Researcher: The target is holo-[acyl-carrier-protein] synthase from Bacillota: MFRIGNDIVLISRIEKSIRNTRFLKEVFTEKEREHCKTAQSFAGVFAAKEAYFKALGSGITQHLNTVEIIYDENGKPRISGVENCDVSISHDGDYALATVIMWEQI

The starting antibody Fv is: VH: QVQLVQSGAEVKKPGASVKVSCKASGYTFTSYTIHWVRQAPGQGLEWMGYIFPSIGDTKYAQNFQDRVTMTRDTSISTAYMELSRLRSDDTAVYYCARSLFPLPFSPLIGYWGQGTTVTVSS VL: DIVMSQSPSSLSASVGDRVTITCKSSQSLLDYNGKTNYLAWYQQKPGKSPKLLIYWASTLQSGVPDRFSGSGSGTDFTLTISSLQPEDFATYYCQQYYDGATFGQGTKLEIK

Folding the sequences together gives this model.
Amino acid sequence: MFRIGNDIVLISRIEKSIRNTRFLKEVFTEKEREHCKTAQSFAGVFAAKEAYFKALGSGITQHLNTVEIIYDENGKPRISGVENCDVSISHDGDYALATVIMWEQI
Amino acid sequence: QVQLVQSGAEVKKPGASVKVSCKASGYTFTSYTIHWVRQAPGQGLEWMGYIFPSIGDTKYAQNFQDRVTMTRDTSISTAYMELSRLRSDDTAVYYCARSLFPLPFSPLIGYWGQGTTVTVSS
Amino acid sequence: DIVMSQSPSSLSASVGDRVTITCKSSQSLLDYNGKTNYLAWYQQKPGKSPKLLIYWASTLQSGVPDRFSGSGSGTDFTLTISSLQPEDFATYYCQQYYDGATFGQGTKLEIK
């Protein structure tokens, strides 16, 4: 069985939001804050986390920083500790988009 | 159908260590956080920490940071809590518990094991 | 660490009474969006494991009777039992899950 979630986020909204320390710490892990260099990269990570909760179908049930986006050796995003999912992040203009697909582990 | 079945009661002397096991069934073991919580006789619930079984990462309560180790074996869907340098005030029922939601490090506890009594006496 | 304080430590009430238990946190448990409070309530009967009653401060867990309700926001929370039943004799714990997990000290409810 596959589950899918996606999310689209206005980058300028995230640019404003990350100036708030509470938002920054509740949404992003320490590693993500160190890795993300631009509002665009923060927006992509935010969208990926929201997409993950949408794929779960449970709603946002905890702080988004409980989900950590990491990158493999080729720069492909993944969710730390979640092997049976895949993540794609795109940007165009003022928007970031992320899609998460999940499947049952063999 | 979610079940957490813990190992049996233990009697230990001060200075020893105890390792309690927690066998999970009825769900995907690697998708949910496992908590350990203890309760001394006549006392309240004391959170000890959690582990995310997929990657084995942990967070321990400050009081236990230097004495507790939480591990798991994903091949048999089992979590472990080891408490070292036992004292008489470590006498308690030790619970494992599963998070309500399938999140990597979810602190919301939904389901509890039956508890394991650990008695520390000289 | 976030400290959770419950009041009262114990209380006695009769079947049919309305009972309230309060829980206070040392810091706000409200999410950045101003909507979600990361607070849960548990019931524990003697000799048994705790049982989740309420999460998000006010959402009843499946199978929990509707005489249980939760309210409050930020730092102040209340568990209410609208019409006390004999099976409600237990100890009740609040738990924050905003950052890690910590429990209140418990409130023992005795039936007169």

Where do they meet?

Modeller: All structures and binding effects here are computed, not measured. With each chain numbered sequentially, the light chain lies against target helix residues R22, F23, E26 and V27 and loop residues T61 to H63. The heavy chain's CDR-H3 reaches a hydrophobic patch around target F53 and L56, while CDR-H2 covers target G81. Each variant is compared with the parent, the best design so far.

Researcher: What happens with heavy-chain P102I and F105T?

Modeller: Predicted binding is much weaker. The original proline only grazes target Y52 and L56, and the phenylalanine grazes T66. The variant cannot be placed reliably, and such light contacts do not explain the loss.

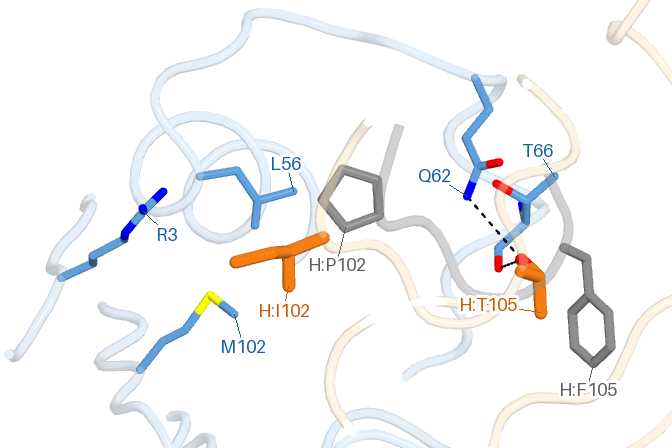
Heavy-chain P102I and F105T near target L56, Q62 and T66, with old side chains gray, new ones orange and target residues blue. These views use one predicted model apiece and draw its polar contacts as dashes; some don't hold up in repeat predictions, and the text doesn't count them.

Researcher: And heavy-chain F52Y with light-chain Y97H?

Modeller: The pair strengthens predicted binding and becomes the parent. Tyrosine keeps the ring against target G81 and adds a hydrogen bond to its backbone. Histidine retains the backbone hydrogen bond to target Q62 and also bonds through its side chain. Nearby, light-chain W56 gains a bond to target T61's backbone. Either replacement could be responsible.

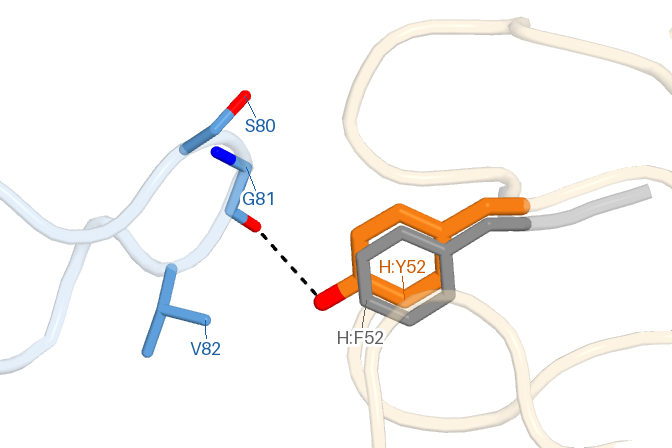
Heavy-chain F52Y beside target S80, G81 and V82.

Researcher: What about light-chain D31S?

Modeller: Predicted binding is stronger, and the serine is carried forward. Neither residue makes much contact, but aspartate puts a negative charge near target E26, so a neutral side chain probably relieves repulsion. Heavy-chain F101 also shifts from target T61 to I60, which light-chain W56 now touches too.

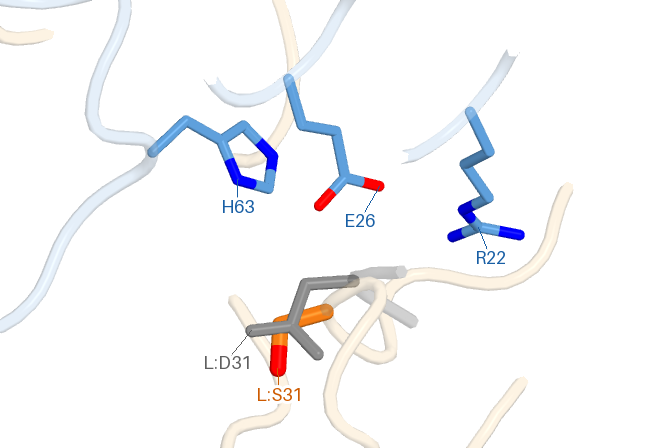
Light-chain D31S near target R22, E26 and H63.

Researcher: How does light-chain Y38F fare?

Modeller: It weakens predicted binding. Both rings rest against target Q62 and H63, so packing offers no explanation, though the missing hydroxyl presumably matters.

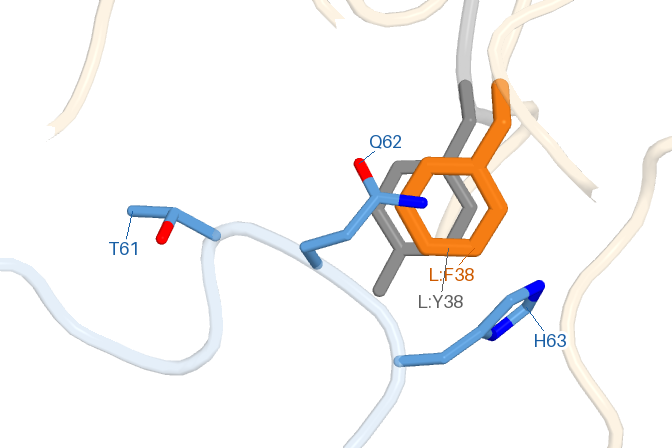
Light-chain Y38F beside target T61, Q62 and H63.

Researcher: And heavy-chain F105R with light-chain Y98W?

Modeller: Binding is predicted to be stronger, making this the parent. Phenylalanine lies against target T66, with a hydrogen bond between their backbones; arginine instead bonds to that backbone through its side chain. Tryptophan gives up tyrosine's hydrogen bonds to target R22 and E26, still covers both, and adds a bond to H63. The pair shares the credit.

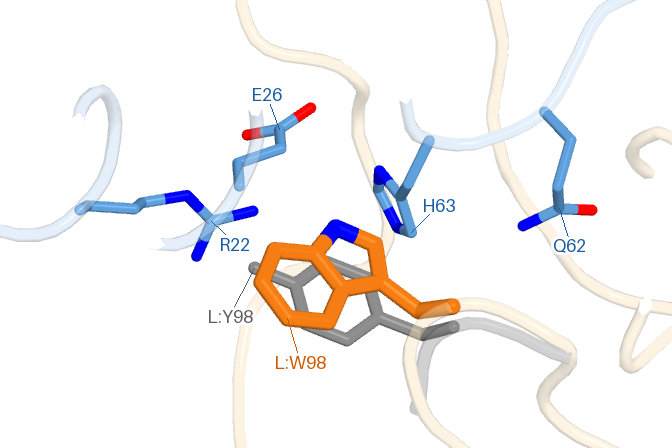
Light-chain Y98W among target R22, E26 and H63.

Researcher: What do heavy-chain L103D and R105Q do?

Modeller: They leave predicted binding far weaker, with no dependable model of the complex. In the parent, leucine sits among target F53, L56 and I60, where burying a charge would probably be costly. The arginine that bonds to target T66 goes too, so both may contribute.

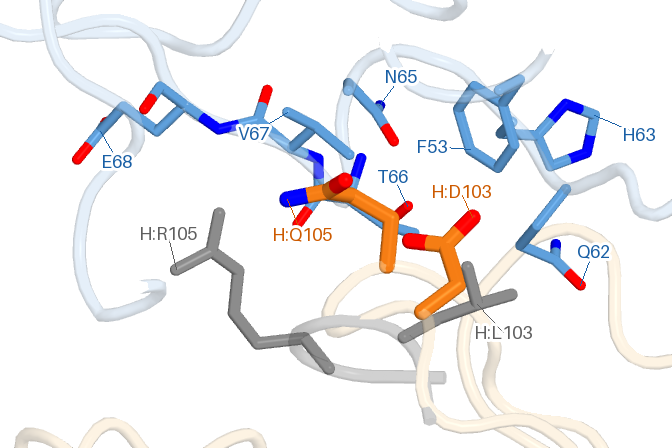
Heavy-chain L103D and R105Q, overlaid on the parent's pose, near target F53 and T66.

Researcher: How about heavy-chain I55T with light-chain Y32I?

Modeller: Much weaker binding is predicted. Threonine only brushes target G81, which isoleucine packs against. At light-chain 32, the backbone bond to target E26 survives, but the ring's contacts with F23 and V27 disappear. Lost packing plausibly outweighs a new salt bridge between heavy-chain R105 and target E68.

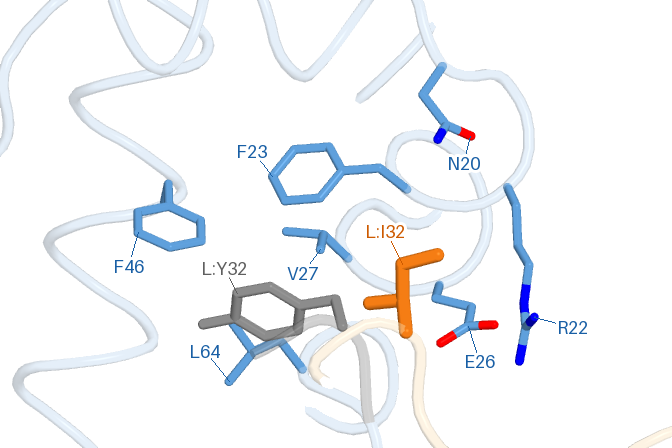
Light-chain Y32I near target R22, F23, E26 and V27.

Researcher: And heavy-chain P104Y with light-chain W98F?

Modeller: Predicted binding is about the same, so the parent stays. Tyrosine exchanges proline's contacts with target Y52 and V82 for F53, T61 and T66. Phenylalanine still covers target R22 and E26 but loses the packing and side-chain bond at H63. Gains and losses may cancel.

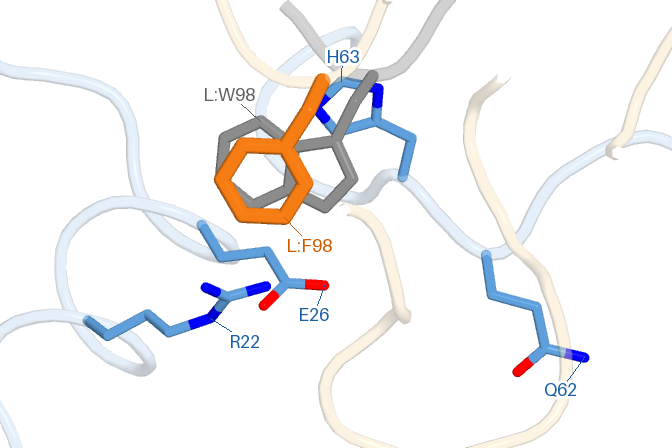
Light-chain W98F beside target R22, E26 and H63.

Researcher: What of heavy-chain P104M and R105T?

Modeller: This variant is predicted to bind far more weakly, and its position is uncertain. It replaces the proline against target Y52 and V82 and the arginine reaching T66. Losing proline's rigidity might unsettle the loop, but that is conjecture.

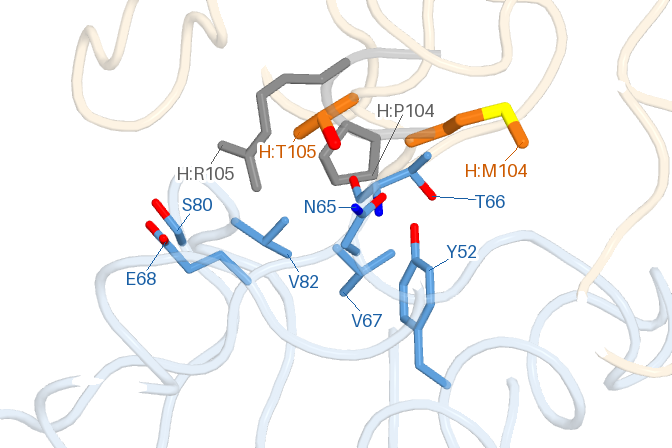
Heavy-chain P104M and R105T near target Y52, T66 and V82.

Researcher: And heavy-chain R105L with P107F?

Modeller: Predicted binding weakens sharply, and no clear arrangement emerges. Leucine's side chain cannot hydrogen-bond to target T66, and phenylalanine may be too bulky where proline meets target Q62.

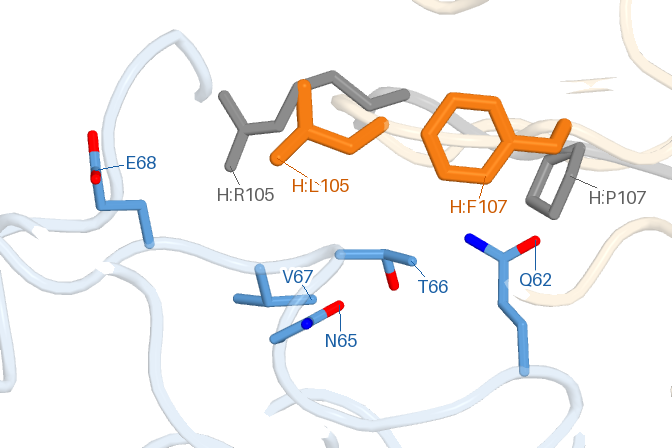
Heavy-chain R105L and P107F near target Q62 and T66.

Researcher: What does light-chain Y32K do?

Modeller: On its own it makes predicted binding much weaker. The new contacts cannot be assigned, but a flexible, charged lysine seems a poor substitute for a ring against hydrophobic target F23 and V27, even with acidic E26 nearby.

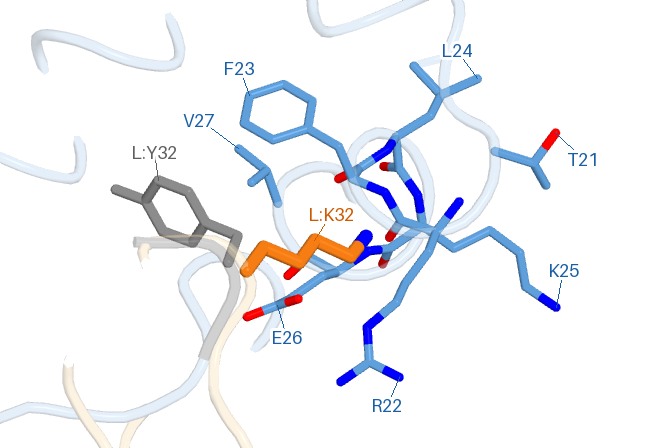
Light-chain Y32K, overlaid on the parent's pose, near target F23, E26 and V27.

Researcher: How about heavy-chain R105T with light-chain W56G?

Modeller: There is little change in predicted binding, and the parent is retained. Threonine preserves the hydrogen bond to target T66's backbone. Glycine loses tryptophan's contacts with target G59, I60 and T61, but CDR-H3 may compensate: heavy-chain F101 picks up target S58 and T61, and heavy-chain P102's backbone bonds to target Y52.

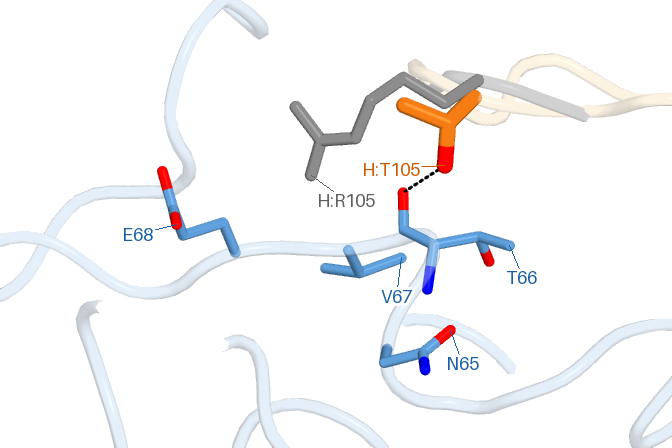
Heavy-chain R105T beside target N65, T66 and E68.

Researcher: And light-chain Y38F with W98Y?

Modeller: Together they give weaker predicted binding. In this parent, light-chain Y38 touches and hydrogen-bonds to target T61, and phenylalanine does neither. Tyrosine at 98 regains bonds to target R22 and E26 but loses the side-chain bond to H63. Since Y38F alone is unfavorable in an earlier parent, W98Y need not be the cause.

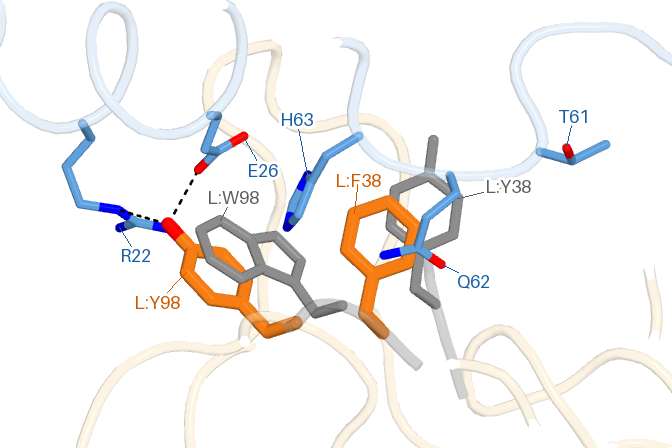
Light-chain Y38F and W98Y near target R22, E26, T61 and H63.

Researcher: What happens with heavy-chain R105Q alone?

Modeller: Predicted binding is far weaker. Glutamine touches target T66 without bonding to its backbone, and packing elsewhere on target L56, I60 and T61 is reduced. The R105T and W56G variant loses that same packing yet keeps the bond and holds level, which suggests the bond matters.

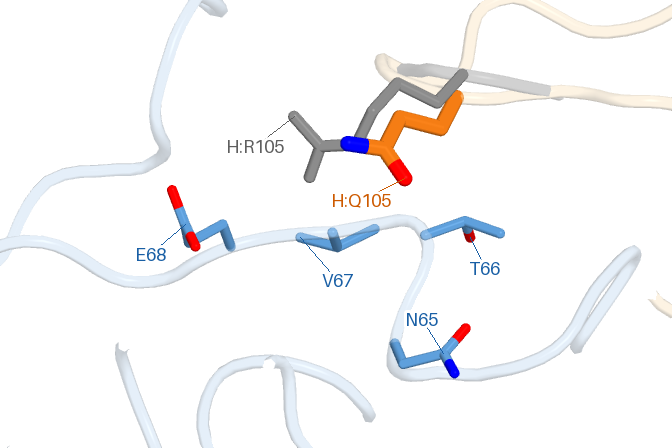
Heavy-chain R105Q beside target N65, T66 and E68.

Researcher: And heavy-chain S54L with light-chain W98D?

Modeller: The prediction is much weaker binding. Leucine touches target G81 and E83 but forfeits serine's hydrogen bond to the G81 backbone. Aspartate forms a salt bridge with target R22, yet loses the ring's packing on R22 and E26 and brings negative charge toward E26. Either could account for the drop.

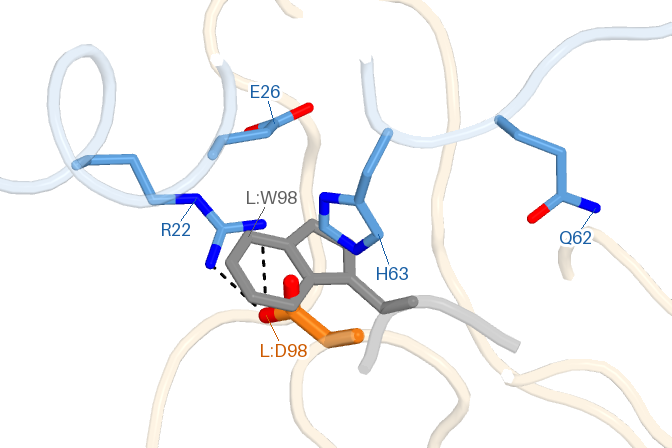
Light-chain W98D among target R22, E26 and H63.

Researcher: What about light-chain Y32L and D99R?

Modeller: Binding is expected to be far weaker, with no trustworthy placement. Leucine removes the ring from target F23 and V27, echoing the other replacements at 32. Light-chain D99 has no consistent target contact, but reversing its charge could matter too.

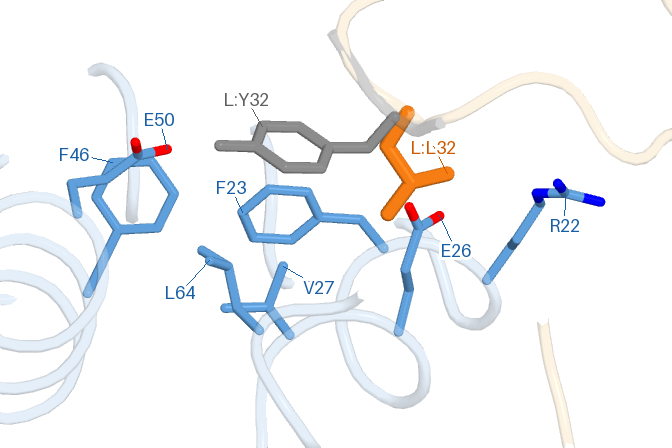
Light-chain Y32L, overlaid on the parent's pose, near target F23, E26 and V27.

Researcher: Which design comes out best?

Modeller: The one carrying heavy-chain F52Y and F105R with light-chain D31S, Y97H and Y98W. Its modelled interface is confident, and its predicted binding is much stronger than the starting design's: VH: QVQLVQSGAEVKKPGASVKVSCKASGYTFTSYTIHWVRQAPGQGLEWMGYIYPSIGDTKYAQNFQDRVTMTRDTSISTAYMELSRLRSDDTAVYYCARSLFPLPRSPLIGYWGQGTTVTVSS VL: DIVMSQSPSSLSASVGDRVTITCKSSQSLLSYNGKTNYLAWYQQKPGKSPKLLIYWASTLQSGVPDRFSGSGSGTDFTLTISSLQPEDFATYYCQQHWDGATFGQGTKLEIK

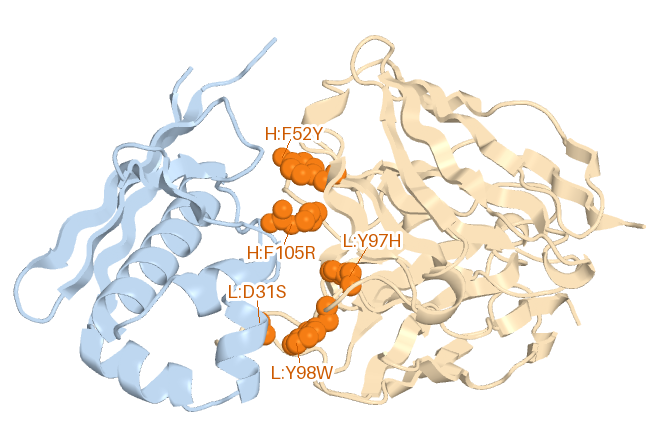
The whole final complex, with the target pale blue, the binder pale orange and side chains that differ from the start as orange spheres.

Researcher: So what does this target want from a binder?

Modeller: On the light chain, the predictions favor aromatic rings: tyrosine at 32 against target F23 and V27, tyrosine with its hydroxyl at 38 beside target T61, and a ring such as tryptophan at 98 over target R22, E26 and H63. They also prefer neutral serine to aspartate at light-chain 31.

On the heavy chain, they favor hydrogen bonds to the target's backbone, from Y52 and S54 to target G81 and from arginine, or possibly threonine, at 105 to target T66. Hydrophobic heavy-chain L103 suits the patch around target F53, and light-chain H97 suits target Q62. Support for heavy-chain 52, 54 and 103 and light-chain 97 and 98 comes only from paired replacements.

The predictions argue against negative charge near target E26 or the hydrophobic patch, against losing the ring at light-chain 32, and against side chains at heavy-chain 105 that miss the bond to target T66.